# Reading the interface between a nanobody and a staphylococcal DUF7166 protein

The target is a DUF7166 domain-containing protein from Staphylococcus, and the sequence used here may be a single domain of it. The site combines a helical surface, a neighbouring stretch of β-strands and a loop.

Target sequence: MNQTQLEVLDDILNTFEVVIDNKQTEYKYKIKDGSNDWFETKNREEHLEAMMQWAVQELNNNFELGE

Starting nanobody (VHH) sequence: EVQLVESGGGLVQAGGSLRLFCAASGFTVSSYIVAWLRQAPGKRREWVADIDSDGDTNYADSVKDRFTISRDNAKNTVSLQMNSLKPEDTAIYFCARASPFSFVLIDRTENNYIYWGQGTQVTVSS

Modelled complex:
């Protein structure tokens, strides 16, 4: 496993560890659209789902897993 | 092996200036959101300023127009220039790196940061 793959795993693990300890119920997202910023609020379930999708994408982008 | 080391803190009179430095190792400062947060005695850590990978900067209302965050990519450092200092700015100042996931979050709570320095004390006397 190379250094970049180690960094990806560490970032994912630490990101999940922080949210597990976090009791927030609303999460504000800022989406940049070149000339305009858009804002979206997610509840905790939606936030956790977005985190899982992000983590899967990071793993797929940095590892050749089971394809 | 991600490390953040703050320096430049000290004692300064009200109205004075101070420049803090954050030396990063184990990652490239221009690829992540790097922030300054501070903790006054008896209070929670509060966000002060951040700089993202695009170079966009943001500031808490309490420090806007007095503080400037900047980045030196060649030295892999982030700096905080603090002008017109007030006794209320007295705190331990921390450098922190956000999760790659949190580049879209605007809550700016301590929960968005996954790596922290040890902090540097800034004391502003009246």
């Amino acid at each position: 496993m190379n250094q970049t793959q180690l960094e990806v795993l560490d970032d994912i693990l630490n990101t999940f560890e922080v949210v597990i300890d976090n009791k927030q119920t609303e999460y504000k997202y800022k989406i940049k659209d070149g000339s305009n910023d858009w804002f979206e609020t997610k509840n905790r379930e939606e936030h956790l789902e977005a985190m899982m999708q992000w983590a899967v994408q990071e793993l797929n982008n940095n590892f050749e897993l089971g394809e | 092996e991600v490390q953040l080391v703050e320096s430049g803190g000290g004692l300064v009179q009200a109205g004075g200036s101070l420049r803090l430095f954050c030396a990063a190792s184990g990652f490239t400062v221009s690829s992540y959101i790097v922030a300054w947060l501070r903790q006054a005695p008896g209070k929670r850590r509060e966000w002060v300023a951040d700089i993202d990978s695009d170079g966009d900067t943001n500031y808490a209302d309490s420090v806007k127009d007095r503080f400037t965050i900047s980045r030196d990519n060649a030295k892999n450092t982030v700096s905080l220039q603090m002008n017109s200092l007030k006794p209320e700015d007295t705190a331990i100042y921390f450098c922190a790196r956000a999760s790659p996931f949190s580049f879209v979050l605007i809550d700016r709570t301590e929960n968005n940061y996954i790596y922290w320095g040890q902090g540097t004390q800034v004391t502003v006397s009246s």

On the target, the helices contribute Asp11, Asn14, Thr15, His47, Ala50, Met51 and Trp54, the strands contribute Lys28, Tyr29, Lys30 and Phe39, and the loop carries Asn22 and Gln24. Numbering runs sequentially along each chain and follows no antibody scheme.

Every structure and binding outcome here comes from computation rather than experiment. Each design is compared with the parent sequence, meaning the best one so far, and all mutations are in the nanobody.

## 1. Y32T+I114R

With Y32T+I114R, predicted binding worsens. In the parent sequence, Tyr32 in CDR1 only grazes target Asp11, while Ile114 in CDR3 rests against target Asp11 and Asn14. An arginine might seem a natural partner for that aspartate, but the mutant cannot be placed reliably on the target, so there is no evidence of a salt bridge. Either mutation could be responsible, and neither is kept.

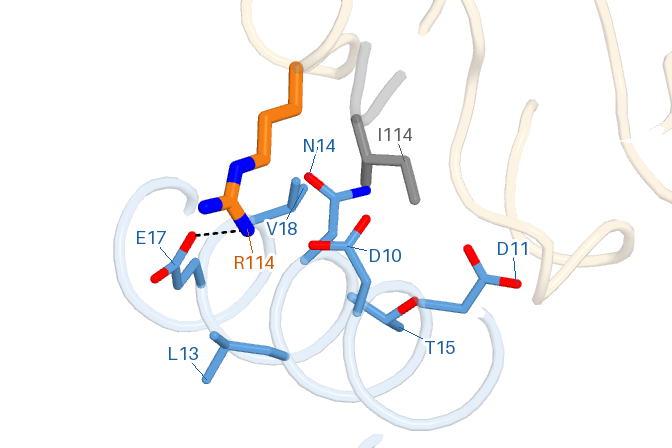
I114R near target Asp11, Asn14 and Thr15, with the old side chain in gray, the new one in orange and target residues in blue. Dashes in these pictures mark polar contacts in a single prediction; a bond that most other predictions lack is treated as absent in the text.

## 2. S99T+V104I

Variant S99T+V104I is modelled as a compromised binder. In CDR3, Ser99 sits against target Thr15 and hydrogen-bonds to it. Val104 touches target Tyr29 and makes a backbone hydrogen bond with target Lys30. Each mutation adds just one carbon, so crowding is a plausible cause, although the mutant's position is too uncertain to show where. The parent sequence stays.

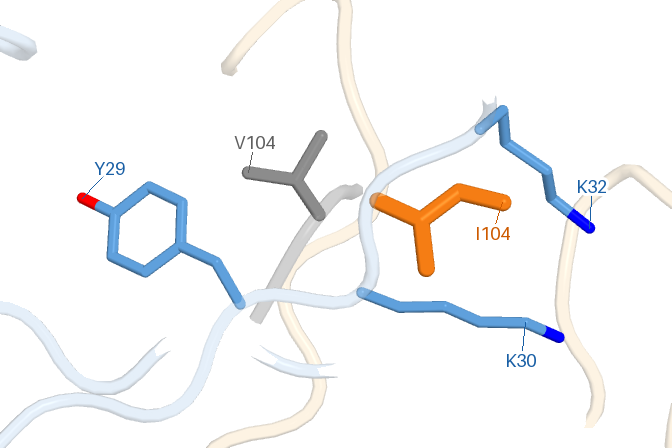
V104I beside target Tyr29, Lys30 and Lys32.

## 3. G26E

G26E likely leaves predicted complex formation about where it was. Gly26 in CDR1 lies at the fringe of the interface, only just reaching target Glu7, and the glutamate does the same. Elsewhere, the model loses the backbone hydrogen bonds from binder Val104 and Ile106 to target Lys30 and Lys28. The contacts do not explain why that loss carries no clear cost. The mutation is not retained.

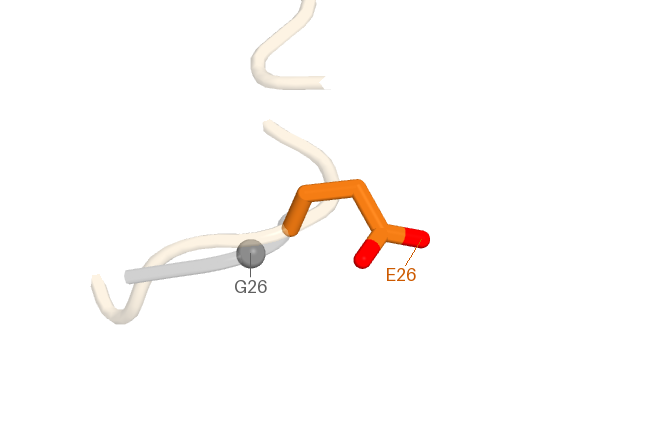
G26E, with no target residue near enough to be drawn.

## 4. D54S+S99T

For D54S+S99T, the computed consequence is much weaker binding. Asp54 in CDR2 has only a glancing contact with target Lys32, and Ser99 normally bonds to target Thr15. No dependable bound arrangement emerges. The drop exceeds that of design 2, which shares S99T, so the aspartate's negative charge may matter more than its slight contact suggests. The pair cannot establish this, and both mutations are dropped.

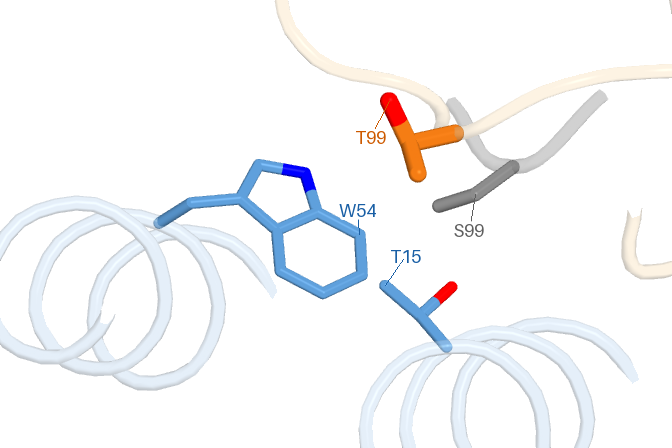
S99T with target Thr15 and Trp54.

## 5. I106V

Variant I106V behaves in the model as a binder roughly equivalent to the parent sequence. Ile106 in CDR3 pairs its backbone with that of target Lys28 and lays its side chain against target Lys30 and Phe39. Valine preserves all of this and also leans on Lys28. The extra carbon of isoleucine therefore seems dispensable, but with no clear gain the parent sequence stands.

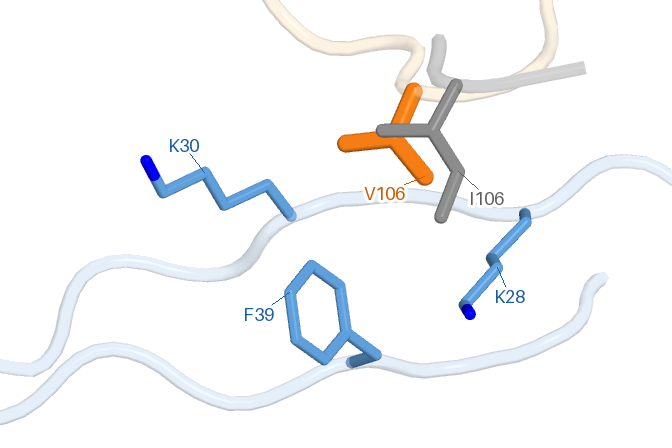
I106V among target Lys28, Lys30 and Phe39.

## 6. I114T

I114T is predicted to disfavor complex formation. Ile114 lies against target Asp11 and Asn14, a reminder that polar residues also offer carbon atoms for packing. Threonine keeps the branched shape but is shorter and more polar, and the mutant finds no well-defined place on the target. Lost nonpolar contact is a reasonable inference, and isoleucine stays.

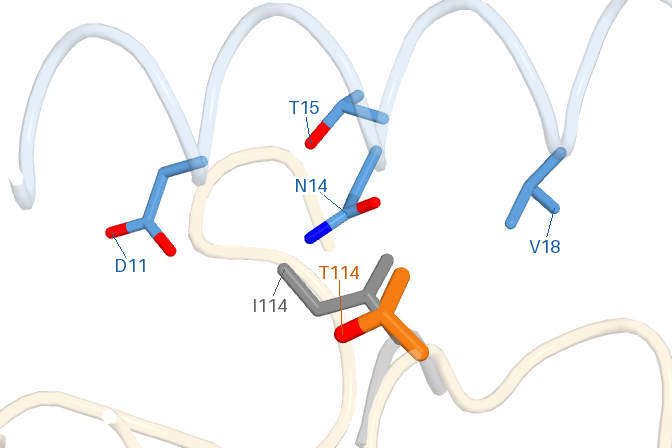
I114T facing target Asp11, Asn14, Thr15 and Val18.

## 7. S99Q

When S99Q is made alone, expected binding falls. Serine's short side chain brings a hydroxyl directly to target Thr15. Glutamine can also form hydrogen bonds, but its amide sits farther from the backbone and needs more room. The mutant complex is uncertain, yet the result suggests that polarity is insufficient here without the appropriate size. Serine is kept.

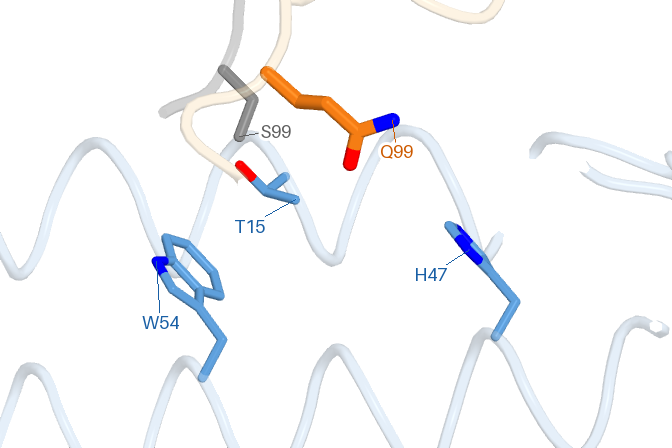
S99Q near target Thr15, His47 and Trp54.

## 8. R97M+S99L

Variant R97M+S99L comes out as a severely compromised binder in the prediction. Arg97 in CDR3 forms a salt bridge with target Asp11, which neutral methionine cannot make. Leucine at 99 adds bulk and lacks the hydroxyl that meets target Thr15. Losing both polar links to this helix could explain why no convincing complex forms, though their shares cannot be separated. The design is set aside.

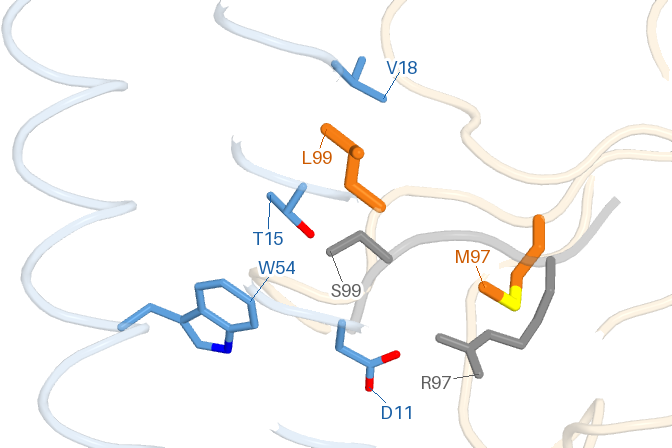
R97M+S99L with target Asp11, Thr15, Val18 and Trp54.

## 9. D52Q+F101L

D52Q+F101L likely works against complex formation, according to the model. Asp52 in CDR2 has no consistent target partner. Phe101 in CDR3, by contrast, nestles among target Tyr29, His47, Ala50, Met51 and Trp54. Leucine is still hydrophobic but lacks the broad, flat ring that suits such an aromatic pocket. F101L is thus the likelier cause, but it is not tested alone and the mutant's placement is unreliable. Neither change is carried forward.

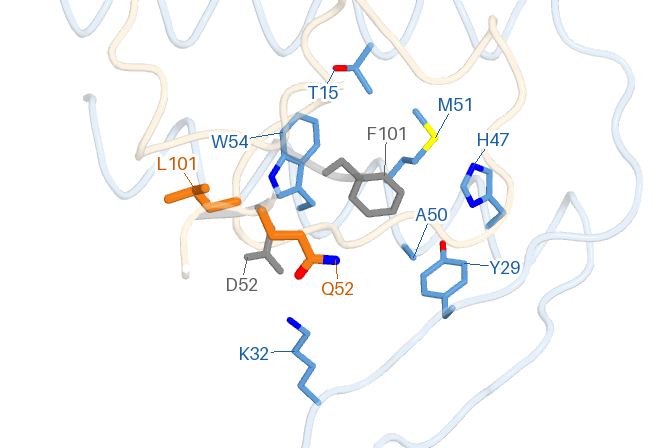
D52Q+F101L laid onto the parent sequence's pose, with target Tyr29, Lys32, His47, Met51 and Trp54.

## 10. I114H

With I114H, modelled binding weakens. Histidine puts a flat, polar ring where isoleucine meets target Asp11 and Asn14, and the resulting complex is poorly defined. Threonine also fares worse here, as does arginine in a double mutant. Together they suggest a preference for an aliphatic side chain despite the polar surroundings. Ile114 remains.

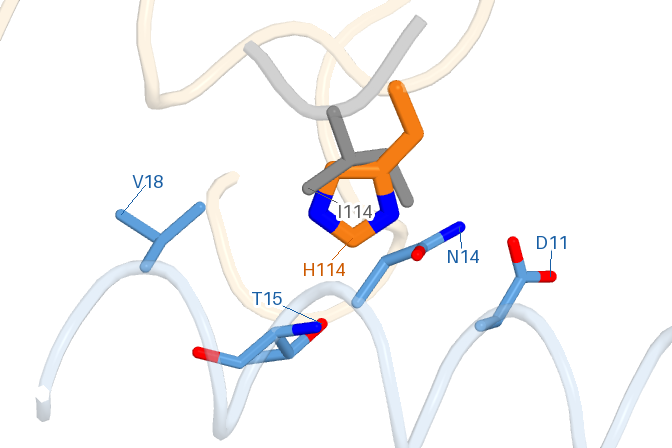
I114H beside target Asp11, Asn14, Thr15 and Val18.

## 11. P100R

Variant P100R is expected to be a poorer binder. Pro100 in CDR3 fits against target Asp11 and Trp54, and its ring restricts the backbone just before binder Phe101. Arginine could in principle pair with an acidic neighbour, but no trustworthy binding mode appears. Proline's compact shape, its rigidity or both probably matter, and it is retained.

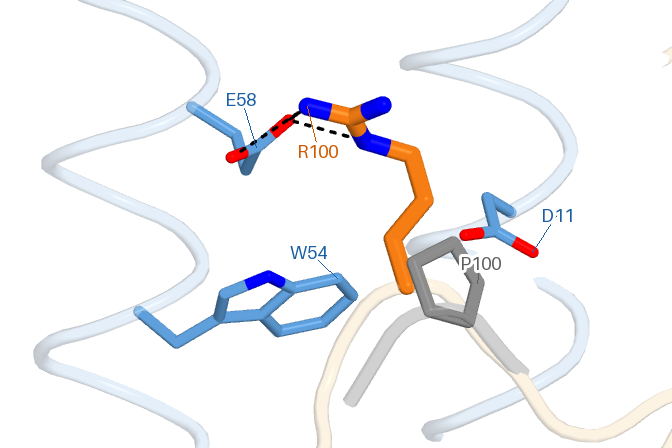
P100R near target Asp11, Trp54 and Glu58.

## 12. S99L+Y115L

S99L+Y115L is computed to disfavor the complex. Ser99 hydrogen-bonds to target Thr15, and Tyr115, at the end of CDR3, does so to target Asp11 and Asn14. Leucine side chains can make none of these bonds, and the model cannot settle on a position for the mutant. Losing either hydroxyl could contribute. The parent sequence is unchanged.

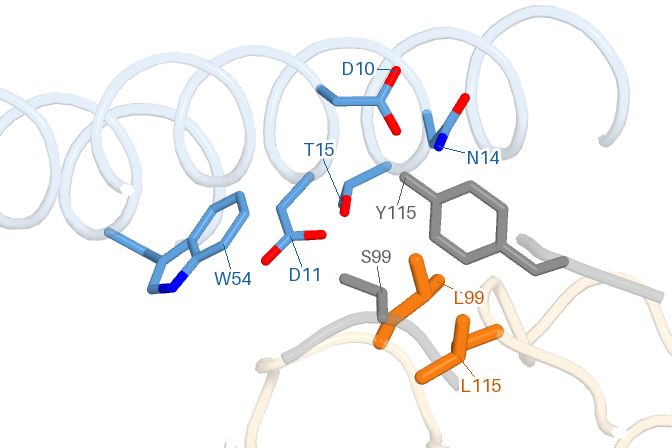
S99L+Y115L with target Asp11, Asn14, Thr15 and Trp54.

## 13. D107I

The predicted consequence of D107I is weaker binding. Asp107 in CDR3 accepts a hydrogen bond from Gln24 in the target loop. Isoleucine has no side-chain acceptor and would present a hydrocarbon to that amide. This is a plausible reason for the loss, although the mutant's own contacts cannot be read with confidence. Aspartate stays.

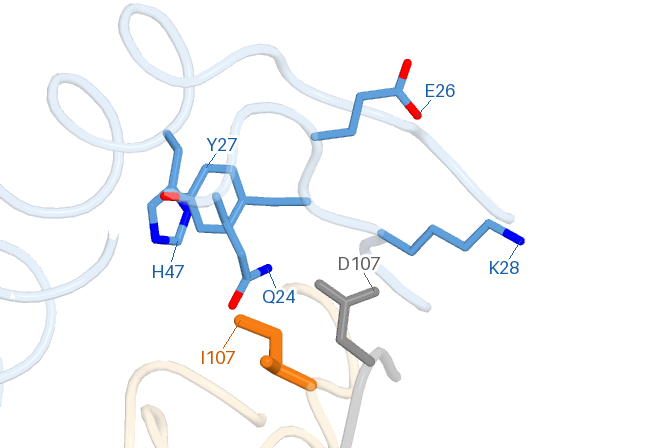
D107I laid onto the parent sequence's pose, with target Gln24, Glu26, Tyr27 and Lys28.

## 14. R97K+S99D

Variant R97K+S99D is modelled as a far poorer binder. Lysine keeps the charge of Arg97 but lacks the reach and forked geometry that arginine offers target Asp11. Aspartate at 99 replaces the hydroxyl facing target Thr15 with a negative charge near an already acidic helix. Both effects are inferences, since the bound arrangement is unresolved and the mutations come together. Neither is adopted.

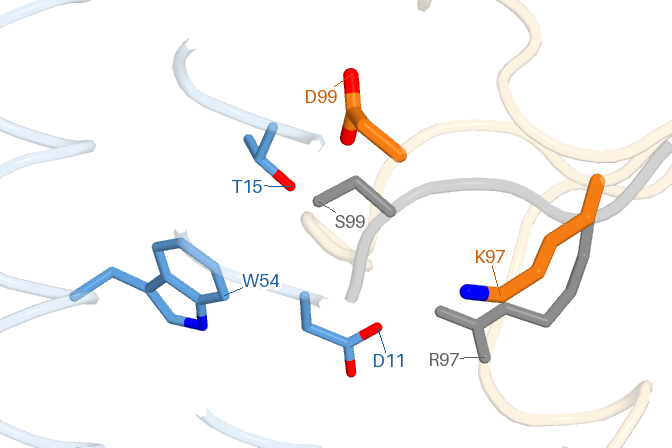
R97K+S99D near target Asp11, Thr15 and Trp54.

## 15. F103A+V104G

F103A+V104G is predicted to favor complex formation. Position 103 in CDR3 has no lasting target contact as either phenylalanine or alanine. Gly104 gives up valine's contact with target Tyr29 but keeps the backbone hydrogen bond to target Lys30, and binder Asp107 now rests against target Lys28.

Smaller side chains may let the loop settle more comfortably along the target strand, though neither mutation can be credited alone. This design becomes the parent sequence.

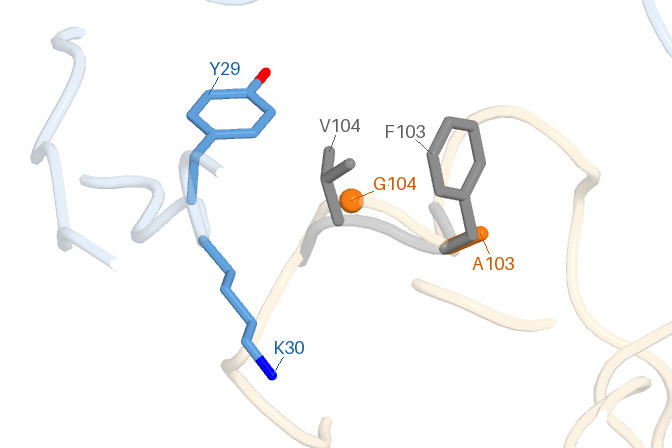
F103A+V104G beside target Tyr29 and Lys30.

## 16. I106G

When I106G is added, predicted binding improves. In the current parent sequence, Ile106 touches target Lys28, Lys30 and Phe39. Glycine surrenders this packing and keeps the backbone hydrogen bond with Lys28, so the local contacts alone do not explain the gain.

Valine, which made little difference in the earlier parent sequence, is β-branched like isoleucine. Glycine may allow a backbone shape that both of them resist. The mutation is carried forward.

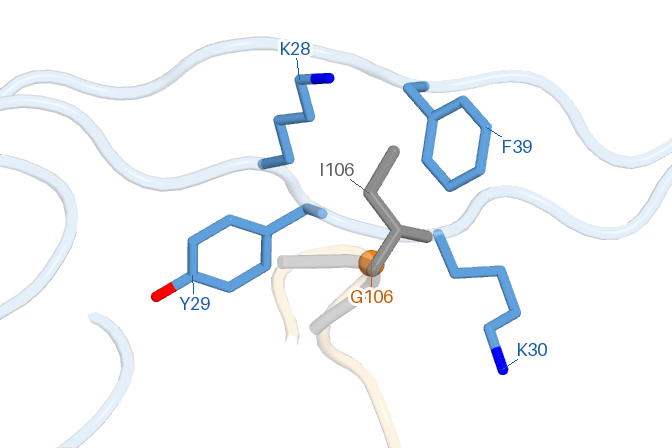
I106G with target Lys28, Tyr29, Lys30 and Phe39.

## The resulting design

The best design overall is F103A+V104G+I106G: EVQLVESGGGLVQAGGSLRLFCAASGFTVSSYIVAWLRQAPGKRREWVADIDSDGDTNYADSVKDRFTISRDNAKNTVSLQMNSLKPEDTAIYFCARASPFSAGLGDRTENNYIYWGQGTQVTVSS

Its predicted binding is far better than that of the starting sequence, and its interface is modelled with moderate confidence.

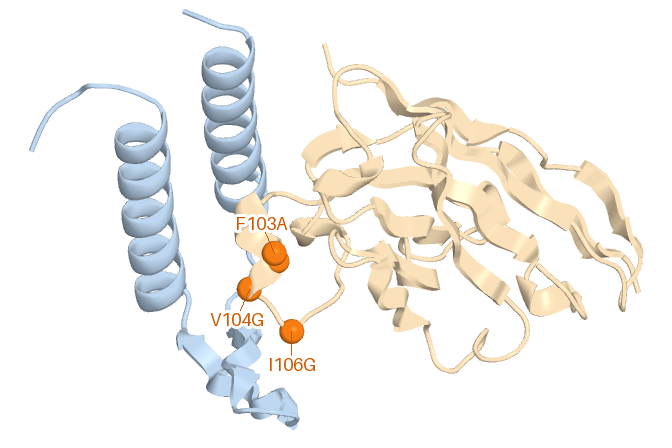
The whole final complex, with the target in pale blue, the binder in pale orange and the side chains that differ from the start as orange spheres.

## What this target wants from a binder

The predictions favor an interface carried by CDR3. Against the target helix bearing Asp11, Asn14 and Thr15, they favor binder Arg97 for a salt bridge, a small hydroxyl-bearing Ser99, an aliphatic Ile114 and a hydrogen-bonding Tyr115. Around target Trp54, they favor a compact Pro100 followed by an aromatic Phe101. Single mutations support the choices at 99, 100 and 114, while those at 97, 101 and 115 rest on contacts and double mutants.

Along the target strand, the predictions favor backbone pairing with little side-chain bulk: binder Ala103, followed by Gly104 and Gly106 bonded to target Lys30 and Lys28. Between the glycines, Leu105 contacts target Tyr29 and His47. Binder Asp107 supplies a polar link to target Gln24 and the Lys28 backbone, and binder Asn111 also bonds to Gln24. Binder Arg108 lies near the like-charged target Lys30, a possible liability that remains untested.

The changes to avoid, on these predictions, are enlarging position 99, putting arginine at 100, making 114 polar and making 107 hydrophobic. The helical surface appears to call for closely matched side chains, whereas the strand appears to suit a lean loop that can bond through its backbone.